A glutamate on one strand of the target gives this site its character: an aspartate and a histidine lie close by, and greasy side chains surround all three. A binder here has to satisfy charge and cover oil at once. The target is an ester cyclase from Bacteroidota, and the binder is a 79-residue minibinder, two helices followed by strands. Every structure here is a computed model, and every verdict is a prediction about the interface, not a measured affinity.

Target sequence: MIQFITGFHRAFSNISVQIHEVIGEANKVSLRKTITATHTGAFMGKAPTGKKVEMNVIEIDVLKDGRITDHWSRNDFMQVVQTL

Starting binder sequence: SLTLARQIALVAAAVKNGDPYAAELLIELLAIAAQGGDGGNVEVTIIDEISPTKYRVKVKNRKTGEEKTVELNLSDYLQ

Co-folded model of the target and the binder:
Amino acid sequence: MIQFITGFHRAFSNISVQIHEVIGEANKVSLRKTITATHTGAFMGKAPTGKKVEMNVIEIDVLKDGRITDHWSRNDFMQVVQTL
Amino acid sequence: SLTLARQIALVAAAVKNGDPYAAELLIELLAIAAQGGDGGNVEVTIIDEISPTKYRVKVKNRKTGEEKTVELNLSDYLQ
């Protein structure tokens, strides 16, 4: 997770997060969101394309003892990468 | 809302322990709170990372089209 987040910010700029829903219960938080960005840096061996990308995400994060102990997500990032 | 405040507190604890993903999550939750809601329909754009704990963000209410720029200071939640 950390390496993906770091790599994403290096390769993509003008990052905007559209939050459609947030649901919280007890020690869990879930979000449904769409991330948009522009491909402005090298990513997975691809030179910057300047293309706008849109990635849809649903995630559930479990928090215990001051840590995120579980992260579950489904996203369409691989489909996005295919468009670059 | 009380639910959002709880999640903010839990995520802030993870930020305090150095989880960089938790920092991004905290920014998203604080943007929702800054709009005055406890649900979705919020668009967040990070305009500038002033420091590892301070961000200037644009927050847009997607229902009304209203937007504002706010500075989010994560350190306010890391006490």
């Amino acid at each position: 997770m950390i390496q993906f987040i770091t790599g994403f910010h290096r390769a993509f700029s003008n990052i905007s997060v559209q939050i459609h829903e947030v649901i919280g219960e007890a020690n869990k938080v879930s979000l449904r969101k769409t991330i948009t960005a522009t491909h402005t840096g090298a990513f997975m061996g691809k030179a910057p394309t300047g293309k706008k990308v849109e990635m849809n995400v649903i995630e559930i994060d479990v928090l215990k003892d001051g840590r995120i102990t579980d992260h579950w997500s489904r996203n369409d990032f691989m489909q996005v990468v295919q468009t670059l | 809302s009380l639910t959002l405040a709880r999640q903010i507190a839990l995520v802030a604890a993870a930020v305090k322990n150095g989880d960089p993903y938790a920092a991004e999550l905290l920014i998203e939750l604080l943007a929702i709170a800054a709009q005055g809601g406890d649900g979705g329909n919020v668009e967040v754009t990070i305009i500038d990372e002033i420091s590892p704990t301070k961000y200037r963000v644009k927050v847009k209410n997607r229902k009304t089209g209203e937007e504002k720029t706010v500075e989010l200071n994560l350190s306010d939640y890391l006490q």

The glutamate is the target's E59, its neighbors D61 and H71. In the starting design, binder helix 2 crosses this region, helix 1 lies near the target's G66 and R67, and binder strand 1 pairs with the target strand around I19. This design is the first incumbent.

**Variant 1: A13F/Y21P**

A13, on helix 1, only grazes the target's G66. Y21, on helix 2, lies against M1, I5, I68 and H71 and hydrogen-bonds to E59. With both substitutions in place, computed binding goes down sharply, and the incumbent stays. F13 now rests on G66, but P21 keeps only M1. A likely reason is that proline offers neither the aromatic surface nor the hydrogen-bonding group that tyrosine brings to this pocket.

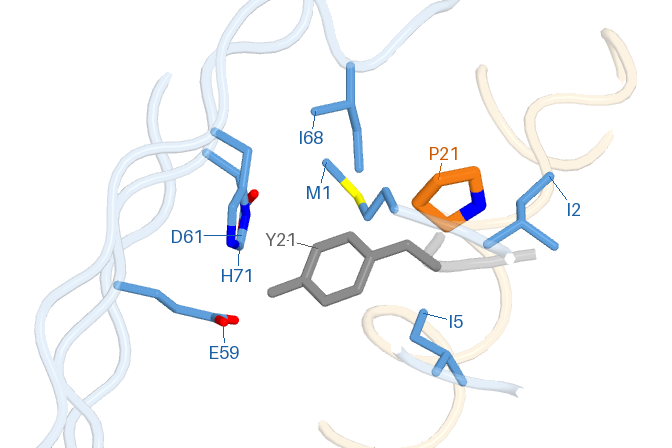
Y21P near the target's M1, I2, I5, E59, D61, I68 and H71, with the old side chain gray, the new one orange and the target's residues blue. Each close-up shows one of several predicted models, with close polar atoms joined by dashes; the text goes by what most predictions agree on, which may be fewer bonds.

**Variant 2: N17Q/N41W/V42G**

The N17 side chain, on helix 1, hydrogen-bonds to the backbone of G66. N41 and V42, on strand 1, each pair backbone to backbone with I19. This variant comes out far behind in the prediction, so the incumbent is kept. Q17 touches G66 without the hydrogen bond, W41 merely brushes H20, and G42 has little hold on I19. The lost strand pairing probably matters, though three substitutions share the result.

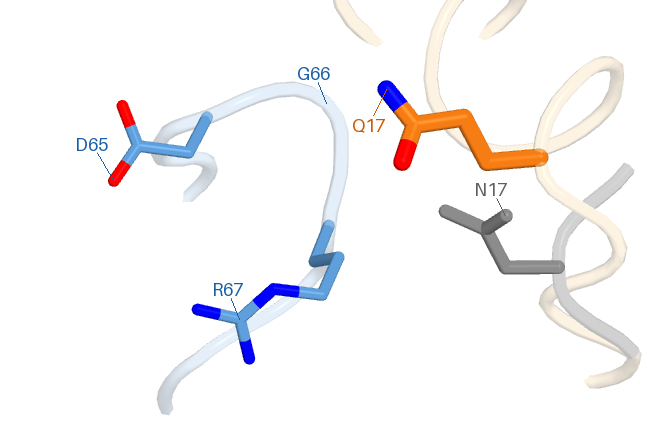
N17Q near the target's D65, G66 and R67.

**Variant 3: Y21H/E49K**

Y21 is again the residue over E59, with its ring against M1, I5, I68 and H71. E49, on strand 1, has no steady contact with the target. Here the pair is computed to be favorable, and both substitutions are carried forward in a new incumbent. H21 hydrogen-bonds to both E59 and D61 and still rests on H71, while K49 gains no steady contact. Histidine can carry positive charge, which may suit two neighboring acids. The binder's first two residues also form new backbone hydrogen bonds, to E25 and G24, so the gain cannot be assigned to H21 alone.

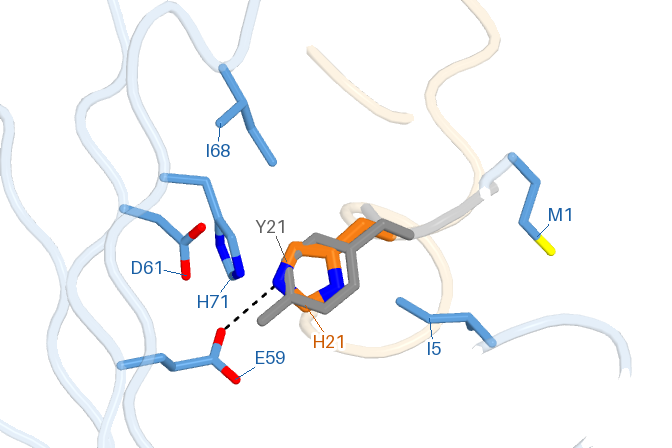
Y21H near the target's M1, I5, E59, D61, I68 and H71.

**Variant 4: A13G/A22F**

A13 lightly touches G66, and A22, on helix 2, lightly touches I68. Predicted binding is greatly reduced, and the incumbent stands. The model does not place this complex with confidence, so no new contacts can be read. Phenylalanine is much bulkier than alanine and may crowd the helix where it meets the target, but that remains a guess.

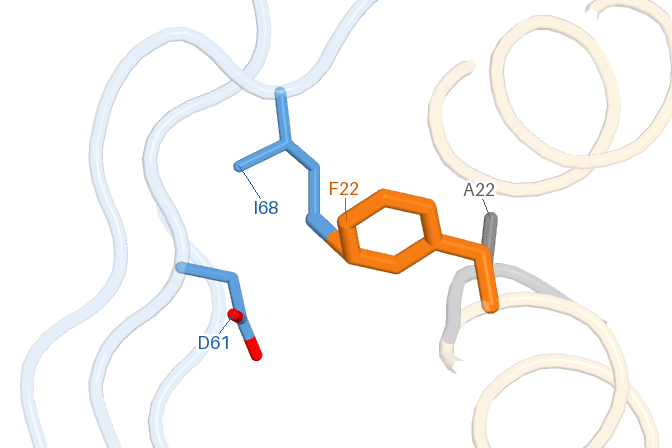
A22F near the target's D61 and I68.

**Variant 5: A14S/E28A/R62H**

A14, on helix 1, lies against R67. E28, on helix 2, forms a salt bridge with K33 and covers I19 and L31. R62, in a loop, rests on Q18. The trio is computed to be strongly unfavorable; the incumbent remains. S14 keeps R67 and adds a hydrogen bond to the backbone of G66, but A28 retains only I19, and H62 has no steady contact. Losing the negative charge opposite K33 is a plausible cause, not an isolated one.

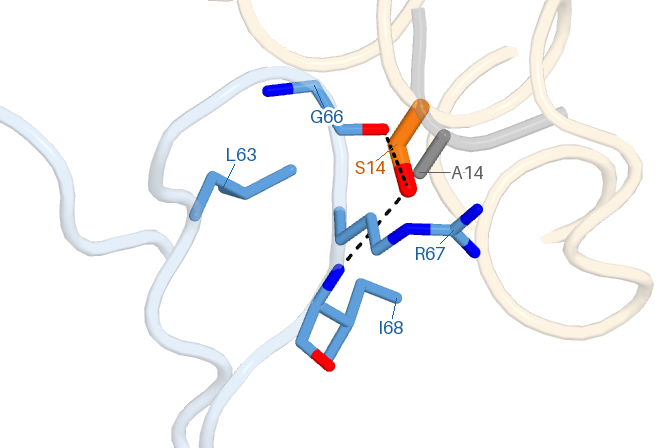
A14S near the target's L63, G66, R67 and I68.

**Variant 6: Q7V/D19M**

Q7, on helix 1, touches V29. D19, in the loop between the helices, touches I68. In the prediction, this variant falls far behind the incumbent, which is retained. V7 still meets V29, and M19 reaches both R67 and I68, yet the backbone hydrogen bonds from S1 and L2 disappear. The local contacts do not explain so large a drop.

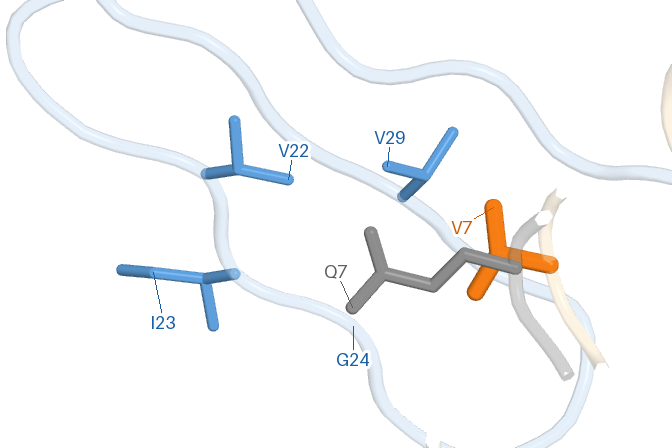
Q7V near the target's V22, I23, G24 and V29.

**Variant 7: L10V/A14E/V44I**

L10, on helix 1, covers L63, and A14 lies against R67. V44, on strand 1, uses its backbone to pair with V17 and to hydrogen-bond to S16. Computed binding drops by a wide margin, leaving the incumbent in place. Again there is no trustworthy placement, and so no contacts to explain the result. On charge alone, a glutamate near R67 might have looked attractive.

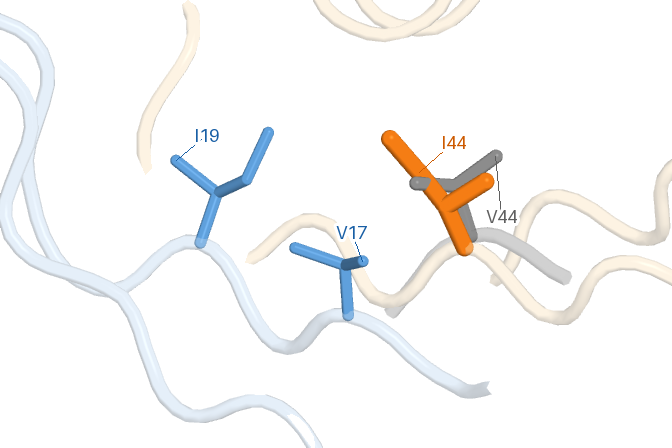
V44I near the target's V17 and I19.

**Variant 8: V42F/V44A**

Both residues sit on strand 1: V42 pairs with the backbone of I19, and V44 pairs with V17 and hydrogen-bonds to S16. Predicted binding is essentially unchanged, and the incumbent is kept. The binder shifts on the target. F42 brushes H20, while A44 now pairs with I19. Contacts from S1 and L2 are lost, but L4, R6 and Q7 gain others, so the exchange may roughly balance.

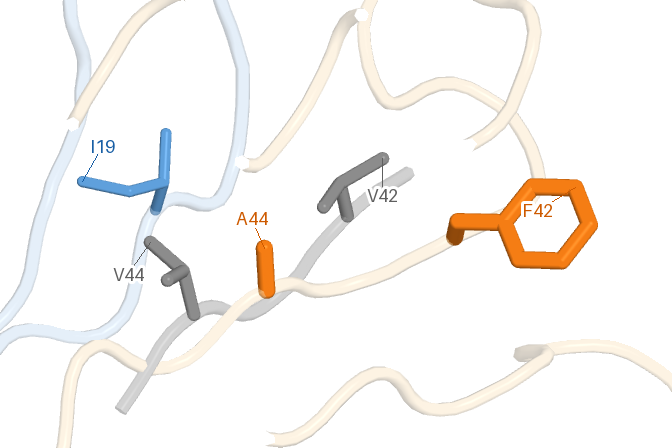
V42F and V44A near the target's I19, with the old binder laid onto the new pose.

**Variant 9: A22E/G40A**

A22 makes slight contact with I68. G40, in the loop before strand 1, makes slight contact with I19 and H20. Together the substitutions are computed to be highly unfavorable, and neither is carried forward. E22 presses on I68, A40 behaves much as G40 did, and D19 loses its own contact with I68. A charged side chain is probably a poor partner for that greasy isoleucine.

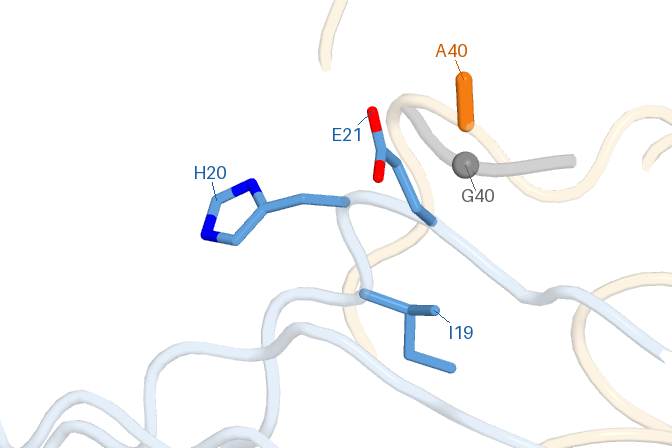
G40A near the target's I19, H20 and E21.

**Variant 10: V42E/E43P/T53D**

V42 pairs with the backbone of I19. E43, next along strand 1, hydrogen-bonds to S16 and covers Q18. T53, in a loop, has no steady contact. This variant comes out behind in the prediction, and the incumbent holds. E42 barely meets I19, P43 keeps Q18 but not S16, and D53 remains without a steady contact. Proline's side chain cannot replace glutamate's hydrogen bond, which may be part of the loss.

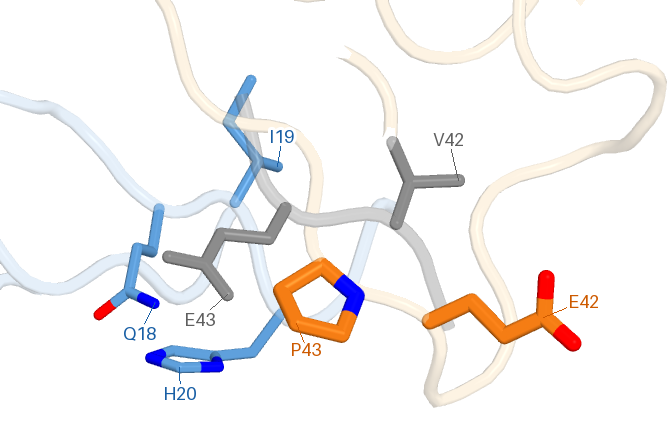
V42E and E43P near the target's Q18, I19 and H20, with the old binder laid onto the new pose.

**Variant 11: A22L/E28S**

A22 sits lightly by I68, while E28 bridges to K33 and covers I19 and L31. For this pair, computed binding goes down steeply, and the incumbent is unchanged. The complex has no reliable placement, so the new contacts are unknown. Serine carries no charge to offer K33, which may contribute, but the effect of L22 cannot be separated.

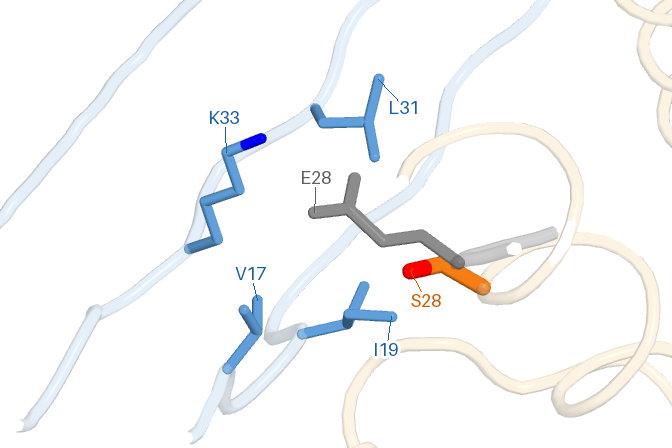
E28S near the target's V17, I19, L31 and K33, with the variant laid onto the earlier design's pose.

**Variant 12: N17Q/E43H**

N17 holds the backbone of G66 through its side chain, and E43 holds S16 while covering Q18. Predicted binding is reduced, though not drastically, and the incumbent stays. H43 preserves both of E43's contacts. Q17 only skims G66 and R67, losing the hydrogen bond just as it does in variant 2. The longer side chain seems a poorer fit here, although contacts from S1 and L2 vanish too.

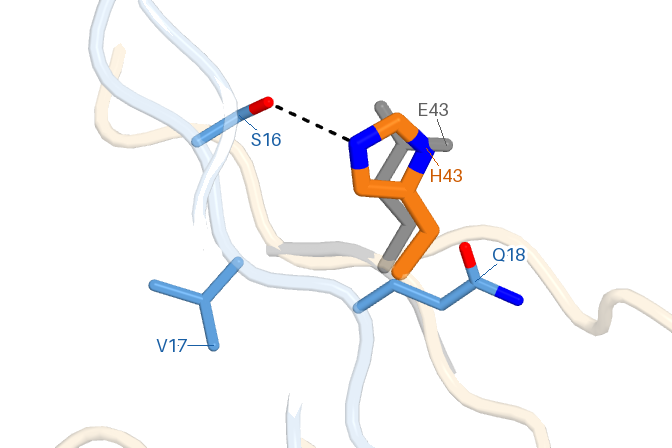
E43H near the target's S16, V17 and Q18.

**Variant 13: Q7H/A14D**

Q7 touches V29, and A14 touches R67. The prediction puts this variant far behind, so the incumbent continues. H7 leaves V29 for L63 and the backbone of A26. D14 gains a salt bridge with R67 and a hydrogen bond to the backbone of I68. These look like good contacts, and they do not explain the result. The lost contacts from S1 and L2 are not enough either, since variant 8 loses them without falling behind.

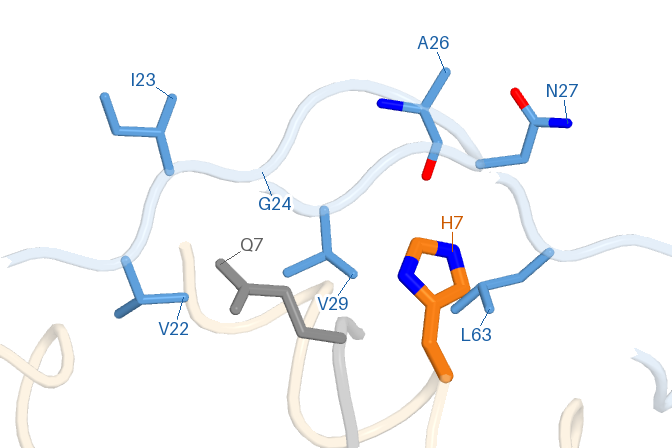
Q7H near the target's V22, I23, G24, A26, N27, V29 and L63.

**Variant 14: L10M/E28I/V42I**

L10 covers L63, E28 bridges to K33, and V42 pairs with I19. All three substitutions together are computed to be very unfavorable; the incumbent survives. M10 reaches N27 as well as L63, and I42 keeps the backbone pairing. I28, however, touches only I19. An uncharged side chain cannot answer K33, and that is the likeliest local weakness.

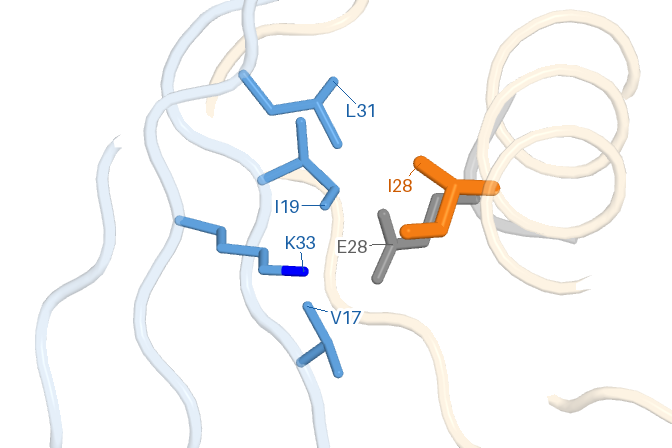
E28I near the target's V17, I19, L31 and K33.

**Variant 15: H21G/V42Y**

H21 hydrogen-bonds to E59 and D61 and rests on H71, while V42 pairs with I19. Computed binding goes down, and the incumbent is retained. Y42 keeps the pairing, but G21 has only a faint contact with Q3. With no side chain, glycine leaves both acids unanswered, a probable reason for the loss.

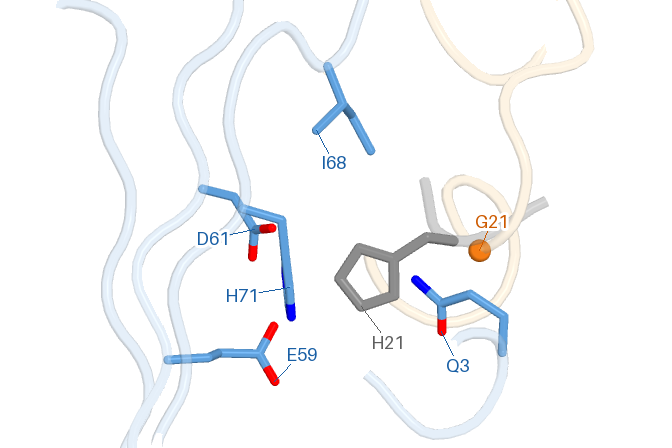
H21G near the target's Q3, E59, D61, I68 and H71.

**Variant 16: Q7M/D48E**

Q7 touches V29 from helix 1. D48, on strand 1, has no steady contact with the target. This time the variant comes out ahead in the prediction, and Q7M/D48E joins Y21H/E49K in the new incumbent. M7 covers V22, G24 and V29, whereas E48 still touches nothing steadily. Methionine is apolar, and longer than the valine of variant 6, so it probably covers this greasy patch better.

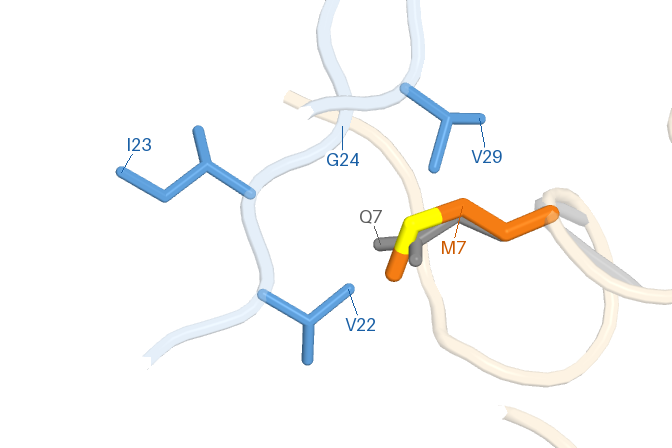
Q7M near the target's V22, I23, G24 and V29.

**Variant 17: L10V/P20N/L25F**

L10 covers L63. P20, at the start of helix 2, grazes I2. L25, further along that helix, covers L31 and D61. Predicted binding is greatly reduced, and the incumbent stays. V10 keeps L63, N20 has no steady contact, and F25 adds V29 to its old partners. Elsewhere, M7 loses G24 and V11 loses L63. These modest changes do not account for the size of the drop.

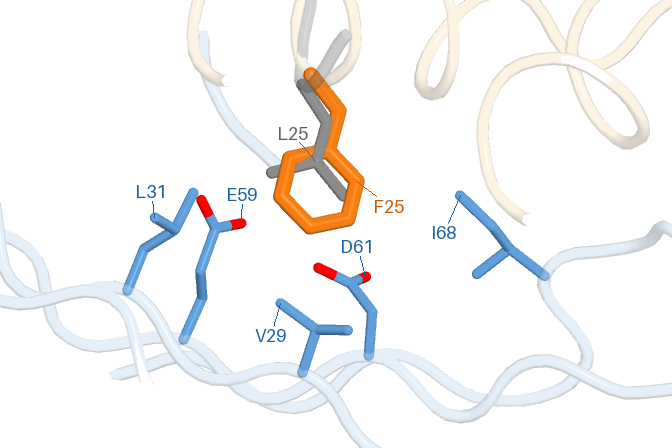
L25F near the target's V29, L31, E59, D61 and I68.

**Variant 18: Q35A/G39N/R62E**

Q35, on helix 2, has no steady contact. G39, in the loop before strand 1, brushes I19, E21 and V22, and R62 lies against Q18. The three substitutions are computed to be favorable, and all are carried forward. N39 pairs backbone to backbone with V22, E62 hydrogen-bonds to Q18, and A35 still touches nothing steadily. E24 also gains a hydrogen bond to the backbone of F4. The added polar contacts may explain the gain, but their shares are unknown.

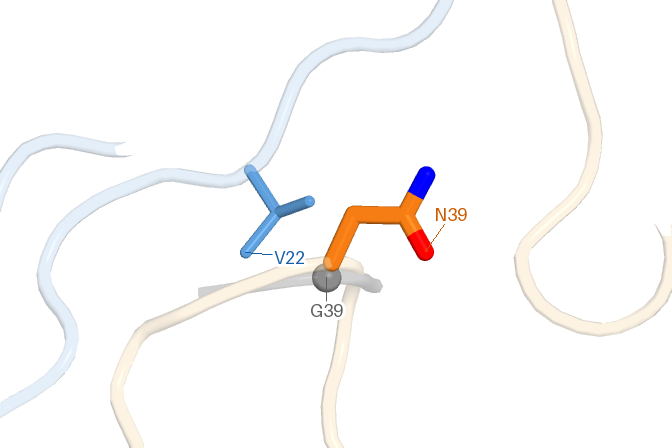
G39N near the target's V22.

**The best design**

The overall best is variant 18, which combines Y21H/E49K, Q7M/D48E and Q35A/G39N/R62E. Its predicted binding is greatly improved over the starting design.

Final binder sequence: SLTLARMIALVAAAVKNGDPHAAELLIELLAIAAAGGDNGNVEVTIIEKISPTKYRVKVKNEKTGEEKTVELNLSDYLQ

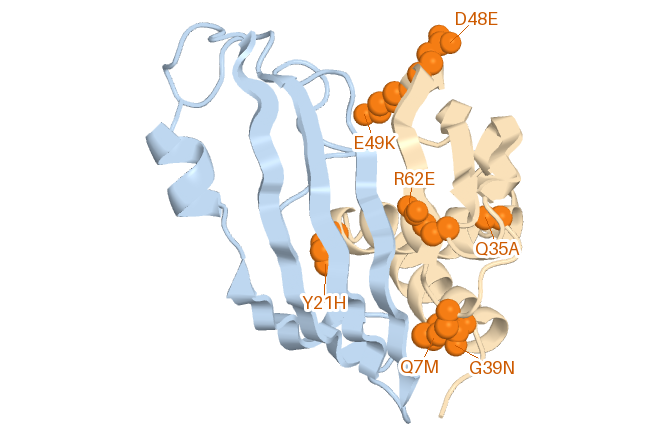
The whole final complex, with the target pale blue, the binder pale orange and the side chains that differ from the start shown as orange spheres.

**What this target wants from a binder**

The predictions favor a side chain at position 21 that can hydrogen-bond to E59; histidine is preferred to tyrosine there, and proline and glycine fare worse. Position 28 favors glutamate, opposite K33: alanine, serine and isoleucine all accompany large losses. Position 7 favors a long, apolar side chain over V22, G24 and V29, with methionine ahead of glutamine and valine and histidine both in losing variants.

Position 17 favors asparagine, whose side chain holds the backbone of G66; glutamine loses that bond twice. Along strand 1, backbone pairing with I19 and V17 is worth protecting. Position 42 tolerates some change, but keeping the pairing does not guarantee a good result. Positions 39 and 62 accept asparagine and glutamate, at least together.

What to avoid is bulk or charge at position 22, beside I68, and replacements for A14, even ones that should attract R67. Changes to L10 also appear only in losing variants. Most of these substitutions came in company, so each lesson is a computed tendency, not a proven rule.